The target is an ABM domain-containing protein from Pseudomonadota.

Target sequence: MTAMNVVHMRVKPGKEDDYVRLHQEMDIRSMPGGRNFWLIRSGERSFVVVGEWDSLEAMANARPAMVANLDKLRPLLEDLGGGRGLTEPWSGEVSLHVKP

Starting nanobody, numbered sequentially rather than by an antibody scheme: QVQLQESGGGLVQPGGSLRLSCAASGSIFRSDFMGWYRQTPGNQRELVATITSGGITNYADSLKGRFTISRENAENTVYLQMNSLKPEDTAIYYCKYVGTDSRGKWYEYWGQGTQVTVSS

Computed backbone of the complex, before any changes:
Amino acid sequence: MTAMNVVHMRVKPGKEDDYVRLHQEMDIRSMPGGRNFWLIRSGERSFVVVGEWDSLEAMANARPAMVANLDKLRPLLEDLGGGRGLTEPWSGEVSLHVKP
Amino acid sequence: QVQLQESGGGLVQPGGSLRLSCAASGSIFRSDFMGWYRQTPGNQRELVATITSGGITNYADSLKGRFTISRENAENTVYLQMNSLKPEDTAIYYCKYVGTDSRGKWYEYWGQGTQVTVSS
Repeated sequence: MTAMNVVHMRVKPGKEDDYVRLHQEMDIRSMPGGRNFWLIRSGERSFVVVGEWDSLEAMANARPAMVANLDKLRPLLEDLGGGRGLTEPWSGEVSLHVKP
Repeated sequence: QVQLQESGGGLVQPGGSLRLSCAASGSIFRSDFMGWYRQTPGNQRELVATITSGGITNYADSLKGRFTISRENAENTVYLQMNSLKPEDTAIYYCKYVGTDSRGKWYEYWGQGTQVTVSS
């Protein structure tokens, strides 16, 4: 069943272009079971990464590569506050897909 | 909270072998992966090996098949078999646990490290 992950991050002032460039350099298409990936700019320094996966198992199997990529991004991120740390993630199986 | 109990480090002669183990306990959710990293003084922590809950392994290229990561069927204990040890393998070896809770949030935990010393 299709699975998705959504990760909110806030970038340090002046590091926005570096952050986008690092994502462009990542070969996320090489992760087995990955389908589509989006980088949403939701504000001046606010970004949301969206990943679409073949299954929860595919997502879990890609976790080491995702964490390695996040390690490259950590120096560019600021703490989200409220005990959230550098990232605020959600993930799960798609329960409903409505087609136009 | 996840707690990691590392063991198996110590002093060994060049060419020798060691087996590191790491058991995760506490508020355990499904492990996405566990792995081993190592650090020498003045350097950043470097990847040694990882193994996913699905059994997919990954190794640092420099290790050239000398190290093998494995896990017990229960998924919460991992081992690092280190063969043909060299003085340059001397480092603190850290266990890492990455899991996802029922809300879909990732957690990363590190062990306190176990010293491996390969002395001629």

All structures and outcomes here are computed, not measured, so real binding may differ.

## Design 1: positions 96 and 103

Lys96→Arg/Arg103→Ser, both in the nanobody's CDR3, gives a better predicted binder than the starting sequence. Lys96 only grazes the target's Val67 and Asp71, whereas Arg96 forms a salt bridge with Asp71, despite lying near the target's positively charged Arg74. Arginine's longer reach and broad guanidinium group suit pairing with a carboxylate. Position 103 just brushes the target's Trp90 and Ser91 both before and after.

The salt bridge is the likelier source of the gain, although this pair alone cannot separate the two effects. Both substitutions are carried into the baseline, the best design so far, on which each new design is built and against which it is judged.

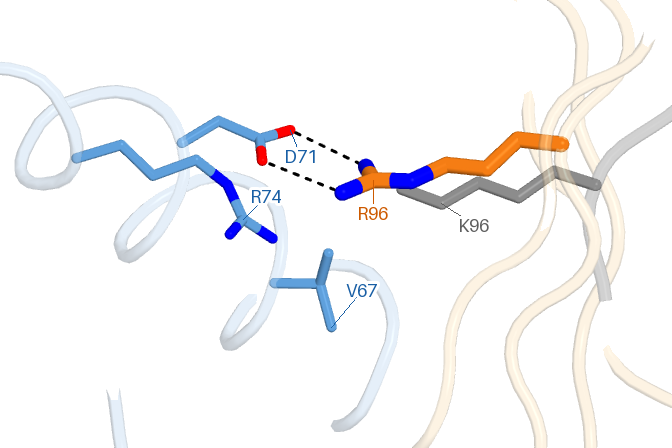
Lys96→Arg near the target's Val67, Asp71 and Arg74, with the old side chain gray, the new one orange and target residues blue. The close-ups each come from a single predicted structure, whose polar contacts are dashed; the text goes by what most predictions agree on, which may be fewer bonds.

## Design 2: position 103

Ser103→Ala is predicted to be tolerated, with no real change. Serine makes only glancing contact with the target's Trp90 and Ser91, and alanine does much the same, also skimming Pro89. Nearby, the binder's Trp106 picks up contact with the target's Met66. The serine hydroxyl seems to contribute little, and the baseline keeps Ser103.

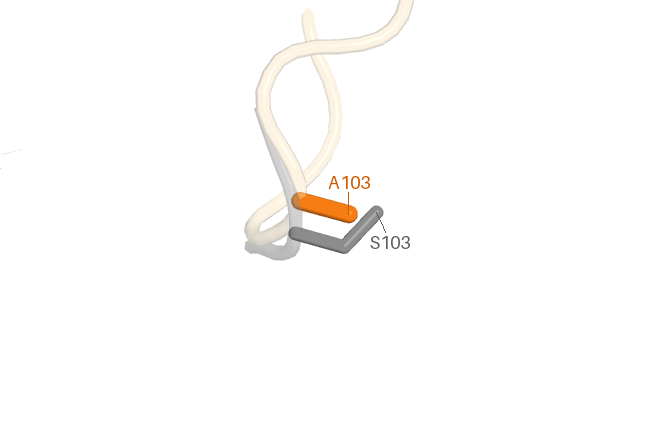
Ser103→Ala, with no target residue close enough to be drawn.

## Design 3: position 104

Gly104→Phe, in CDR3, makes a poorer predicted binder. Glycine sits lightly against the target's strand at Pro89 and Ser91, while the phenylalanine rests on Ser91 and Gly92. More contact evidently need not mean a better fit. Glycine can adopt backbone angles that other residues find costly, and the loop may need that freedom, or simply the space. Gly104 stays.

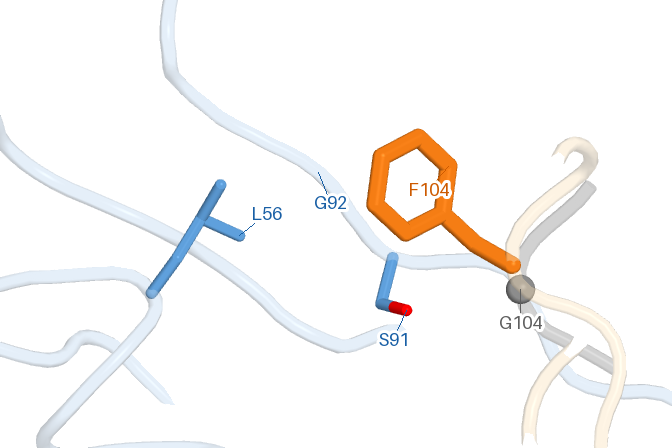
Gly104→Phe beside the target's Leu56, Ser91 and Gly92.

## Design 4: position 103

Ser103→Arg, which restores the starting residue, is predicted to be advantageous. Where serine hardly meets the target, Arg103 makes a main-chain to main-chain hydrogen bond with its Ser91. The binder's Lys105 also gains hydrogen bonds to the backbone of the target's Arg84 and Thr87. Because the new bond at 103 does not use the side chain, arginine probably helps by changing how the loop settles against the strand.

This becomes the baseline. It differs from the start only by Lys96→Arg, so that substitution can now be credited with the gain in design 1.

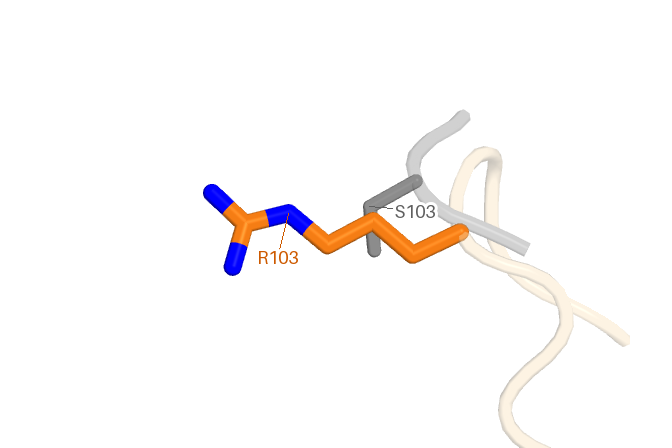
Ser103→Arg, with no target residue near enough to appear.

## Design 5: positions 30 and 31

With Arg30→Ile/Ser31→Ile in CDR1, the nanobody is a poorer predicted binder. Position 30 has no consistent contact with the target as either residue. At 31, serine's faint contact with the target's Ala60 becomes firmer with isoleucine.

The contacts do not explain the decline. Two β-branched hydrophobic residues might sit badly in a largely exposed loop, but neither can be blamed individually, and both are dropped.

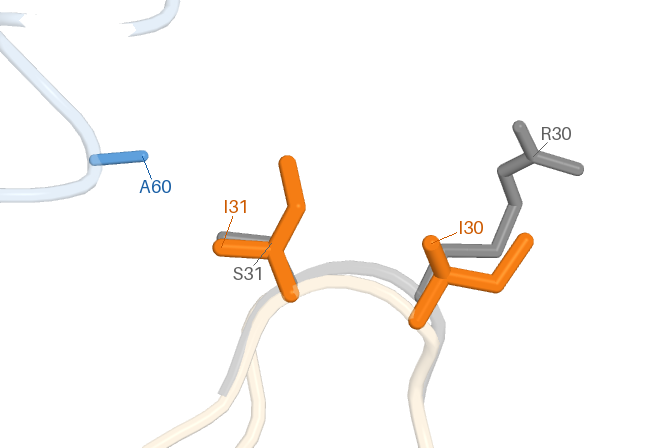
Arg30→Ile/Ser31→Ile, shown with the target's Ala60.

## Design 6: positions 96 and 104

Arg96→Lys/Gly104→Arg is predicted to be severely damaging. The variant cannot be placed reliably on the target, so there are no new contacts to read. It removes the arginine that pairs with the target's Asp71 and puts a long, charged side chain where glycine lies next to the target's Pro89 and Ser91.

The starting nanobody docks with Lys96, which casts suspicion on Arg104, though both changes may contribute. The baseline is unchanged.

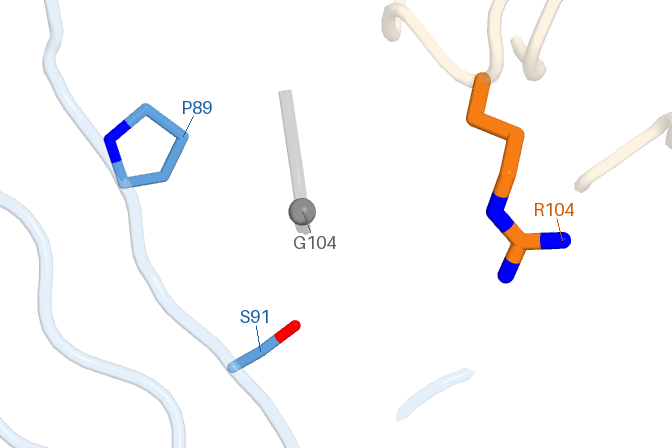
Gly104→Arg near the target's Pro89 and Ser91, with the variant laid onto the earlier design's pose.

## Design 7: position 106

Trp106→Leu, in CDR3, yields a much better predicted binder. Tryptophan spreads across the target's helix at Arg63, Met66, Val67 and Leu70, while leucine keeps only the contact with Val67. Elsewhere, the binder's Arg103 gains a salt bridge to the target's Glu88, and its Lys105 loses the hydrogen bond to the backbone of the target's Thr87.

A plausible reading is that the indole is too bulky here. Leucine still offers valine a hydrophobic partner and may let the rest of CDR3 seat better along the strand. Leu106 joins the baseline.

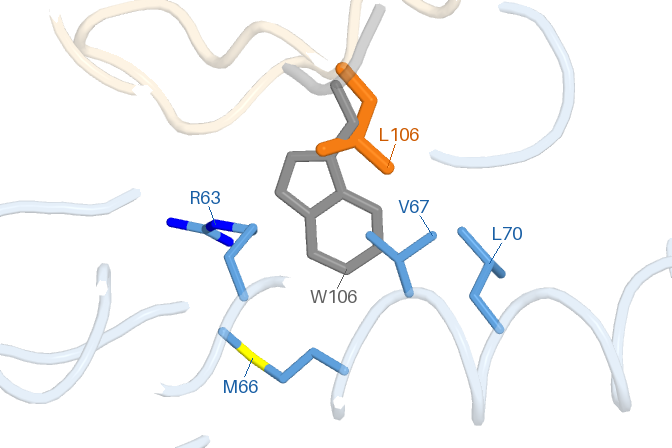
Trp106→Leu against the target's Arg63, Met66, Val67 and Leu70.

## Design 8: position 33

Phe33→Glu, in CDR1, produces a far poorer predicted binder, with no dependable binding mode. The phenylalanine ring lies against the target's Arg63, Pro64 and Val67. Glutamate might look like a partner for Arg63, but proline, valine and the aliphatic stem of arginine make a mostly nonpolar patch. Losing the ring and burying a carboxylate there is probably costly, and Phe33 is retained.

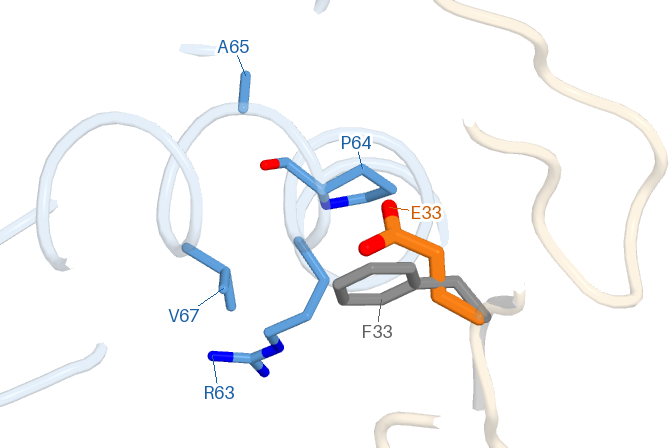
Phe33→Glu by the target's Arg63, Pro64, Ala65 and Val67, with the variant overlaid on the earlier design's pose.

## Design 9: position 105

The charge reversal Lys105→Glu in CDR3 is predicted to be highly damaging, and again no trustworthy pose emerges. Lys105 hydrogen-bonds to the backbone of the target's Arg84, in a loop. Lysine's ammonium group can donate to a backbone carbonyl, which a carboxylate cannot do, and a negative charge may also be unwelcome near the target's Glu88. The baseline keeps its lysine.

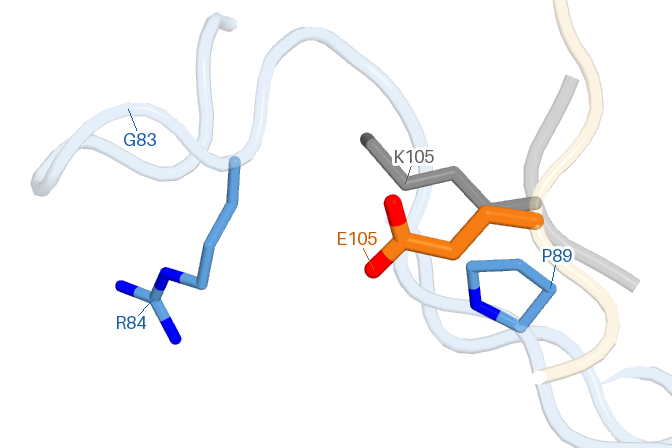
Lys105→Glu near the target's Gly83, Arg84 and Pro89.

## Design 10: position 58

Asn58→Ile, in CDR2, leaves predicted binding essentially unchanged. Asparagine has no lasting contact with the target, while isoleucine reaches its Pro64 and Ala65. The binder's Lys105 also recovers its hydrogen bond to the backbone of the target's Thr87. These additions bring no net benefit, which suggests that position 58 is peripheral. The substitution is not carried forward.

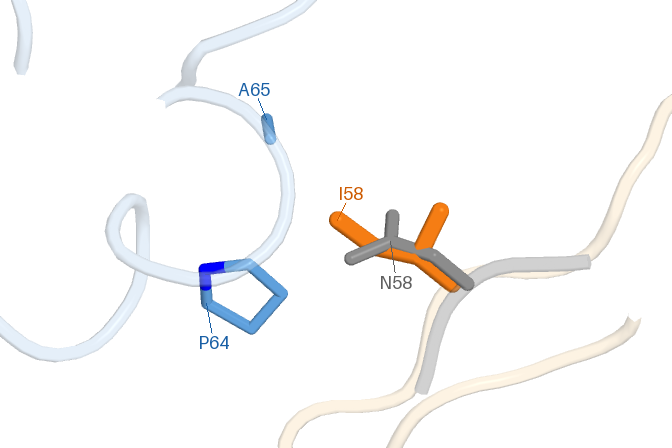
Asn58→Ile next to the target's Pro64 and Ala65.

## Design 11: position 104

Gly104→Gln results in a much poorer predicted binder. In place of glycine's light touch on the strand, glutamine presses against the target's Met59, Arg63 and Ser91 and hydrogen-bonds to Arg63, which the binder's Thr100 now contacts too.

Meanwhile, the binder's Arg103 loses both its salt bridge to the target's Glu88 and its main-chain pairing with Ser91. The added side chain appears to buy its own contacts by displacing a more valuable neighbor, so glycine stays.

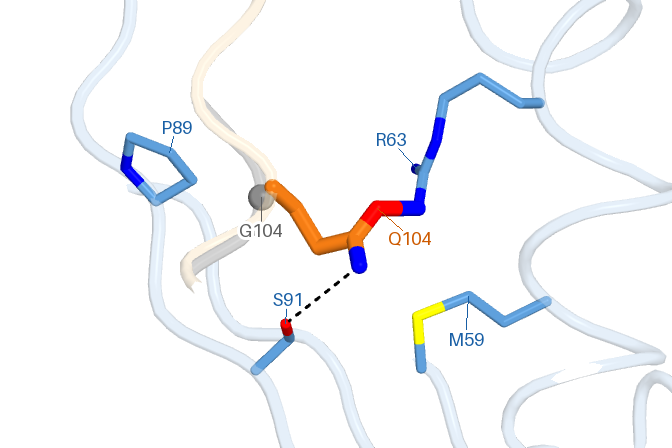
Gly104→Gln among the target's Met59, Arg63, Pro89 and Ser91.

## Design 12: positions 50 and 52

Thr50→Arg/Thr52→Pro, in CDR2, is predicted to be very damaging. Both threonines lean on the target's Pro64, and so do both replacements. The binder's Ile56 loses contact with the target's Asn61, while its Thr100 gains contact with the target's Arg63.

These modest shifts do not account for so large a drop. Arginine may crowd the helix, or proline may distort CDR2 by restricting the backbone and removing an amide hydrogen. The effects cannot be separated, and neither substitution is kept.

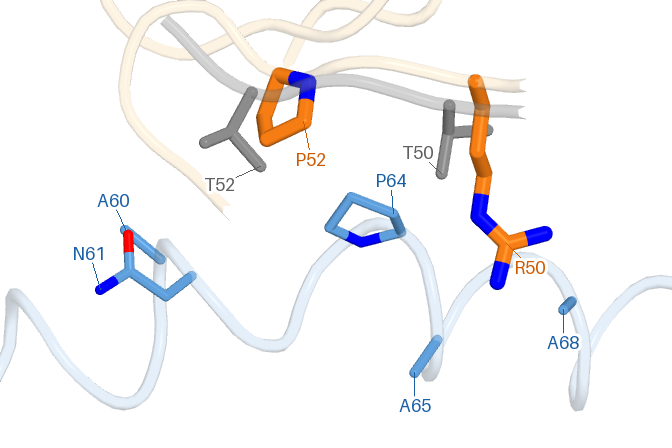
Thr50→Arg/Thr52→Pro facing the target's Ala60, Asn61, Pro64, Ala65 and Ala68.

## Design 13: positions 52 and 106

Combining Thr52→His/Leu106→Gln gives a far poorer predicted binder that finds no convincing position on the target. In the baseline, Thr52 contacts the target's Pro64 and Leu106 its Val67. Histidine adds bulk at the first site, and glutamine brings a polar amide to a nonpolar partner at the second. Either could be responsible, and the baseline stands.

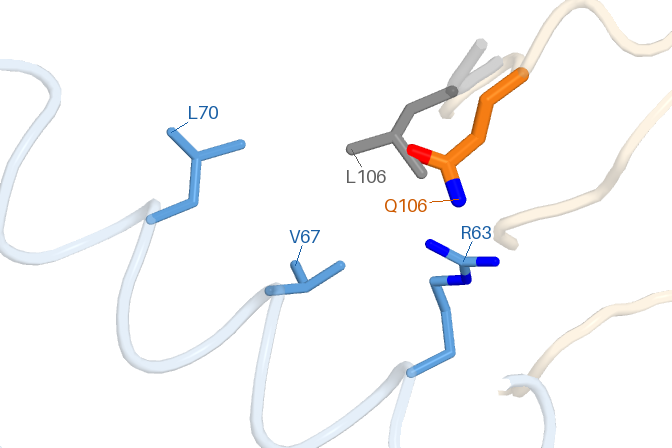
Leu106→Gln near the target's Arg63, Val67 and Leu70, with the variant placed on the earlier design's pose.

## Design 14: position 104

Gly104→Lys is predicted to be strongly damaging. Lysine lies against the target's Ser91, which glycine only skims, but the binder's Arg103 loses its salt bridge to the target's Glu88 and its hydrogen bonds with Ser91. Neutral glutamine causes much the same disruption, so size or backbone geometry is a likelier cause than charge. Gly104 remains.

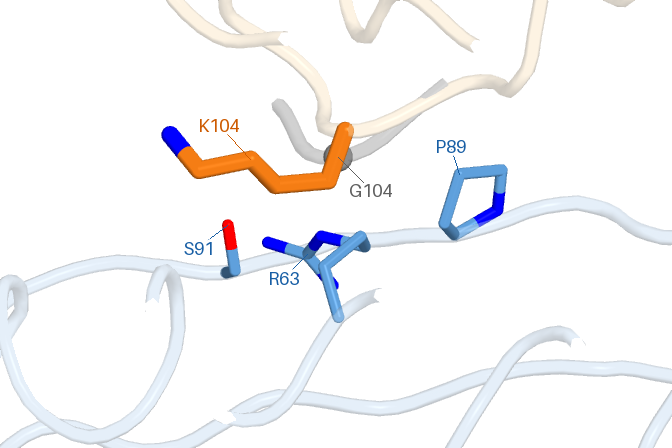
Gly104→Lys alongside the target's Arg63, Pro89 and Ser91.

## Design 15: position 104

Gly104→Phe, this time in a background with Arg103 and Leu106, is a much poorer predicted binder. The ring fills space by the target's Met59, Arg63 and Ser91 that glycine leaves open, and the binder's Thr100 meets Arg63. However, the binder's Thr50 comes off the target's Pro64, and its Arg103 again loses the Glu88 salt bridge and the main-chain bond to Ser91.

The penalty is larger than in design 3, perhaps because there are now Arg103 interactions to lose. The baseline keeps glycine.

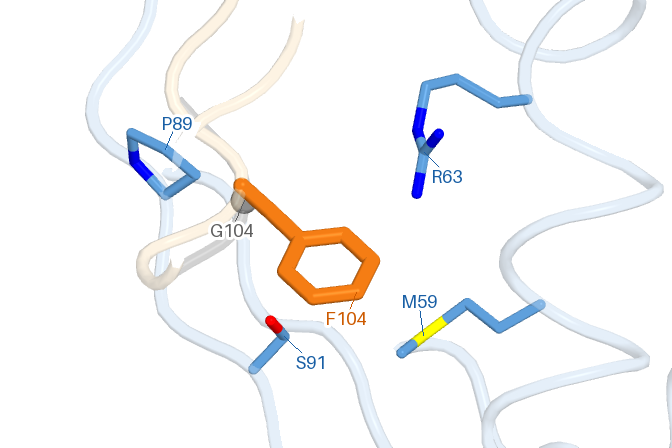
Gly104→Phe with the target's Met59, Arg63, Pro89 and Ser91.

## Design 16: position 106

Leu106→Asn is predicted to do major damage. The nanobody shifts on the target, and position 106 leaves Val67 for the strand. There asparagine makes a main-chain hydrogen bond with the target's Pro89, rests against Pro89 and Trp90, and hydrogen-bonds to Ser91.

In this pose, the binder's Asp32 contacts the target's Arg63 and forms a salt bridge with it, and the binder's Gly104 pairs with the backbone of the target's Ser91. The binder's Arg103 loses its bonds to Glu88 and Ser91. The new polar contacts apparently do not compensate, which suggests that a hydrophobic residue at 106 helps hold CDR3 in register. Leucine is retained.

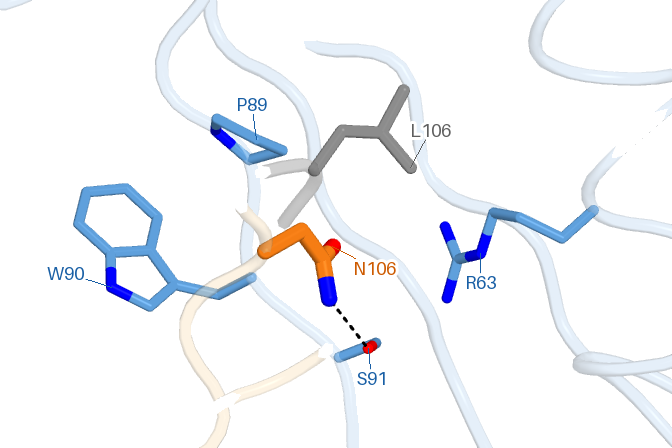
Leu106→Asn near the target's Arg63, Pro89, Trp90 and Ser91, with the old binder laid onto the new pose.

## Design 17: position 31

Ser31→Phe, in CDR1, makes a poorer predicted binder. Phenylalanine sits against the target's Ala60, which serine scarcely reaches, and no lost contact explains the result. Alanine offers little surface to bury a ring against, so much of it may stay exposed. This echoes design 5, which also places a larger hydrophobic residue at 31. Ser31 is kept.

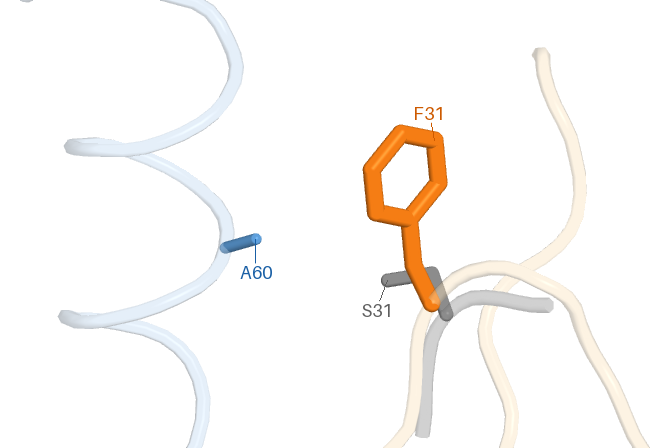
Ser31→Phe beside the target's Ala60.

## The resulting nanobody

The best design overall is design 7, which carries Lys96→Arg/Trp106→Leu relative to the start. It is a far better predicted binder than the starting nanobody, and its interface is modelled with confidence.

Final sequence: QVQLQESGGGLVQPGGSLRLSCAASGSIFRSDFMGWYRQTPGNQRELVATITSGGITNYADSLKGRFTISRENAENTVYLQMNSLKPEDTAIYYCRYVGTDSRGKLYEYWGQGTQVTVSS

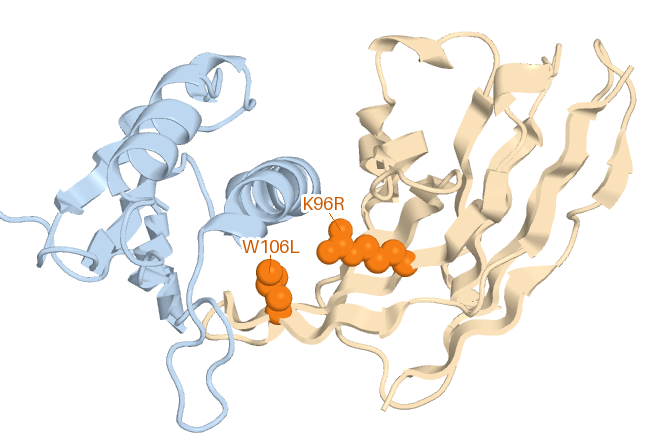
The whole final complex, with the target pale blue, the binder pale orange and the side chains that differ from the start as orange spheres.

## What the predictions favor

On the target's helical face, the predictions favor close, mostly nonpolar packing. The binder's aromatic Phe33 covers the target's Arg63, Pro64 and Val67, its compact Thr50 and Thr52 meet Pro64, and its Ile56 meets Asn61. Binder position 106 does best with a medium-sized hydrophobic residue against the target's Val67, with leucine preferred to both bulky tryptophan and polar asparagine. Further along, the binder's Arg96 and Glu108 form salt bridges with the target's Asp71 and Arg74 respectively, though each also lies near a like charge and position 108 is untested.

Along the target's strand and neighboring loop, the favored CDR3 motif is Arg103, Gly104 and Lys105. Arg103 pairs with the target's Glu88 and hydrogen-bonds to the backbone of Pro89 and to Ser91, Lys105 reaches the backbone of the target's Arg84, and the glycine seems to give both room to do so.

The predictions disfavor replacing Gly104, since every residue tried there fares worse, as well as glutamate at binder position 33 or 105 and large hydrophobic residues at 31. Isoleucine at 58 is tolerated but adds nothing. Extra contact is a poor guide on this target, and a substitution is best judged by whether it also preserves the helix packing and CDR3's bonds to the strand.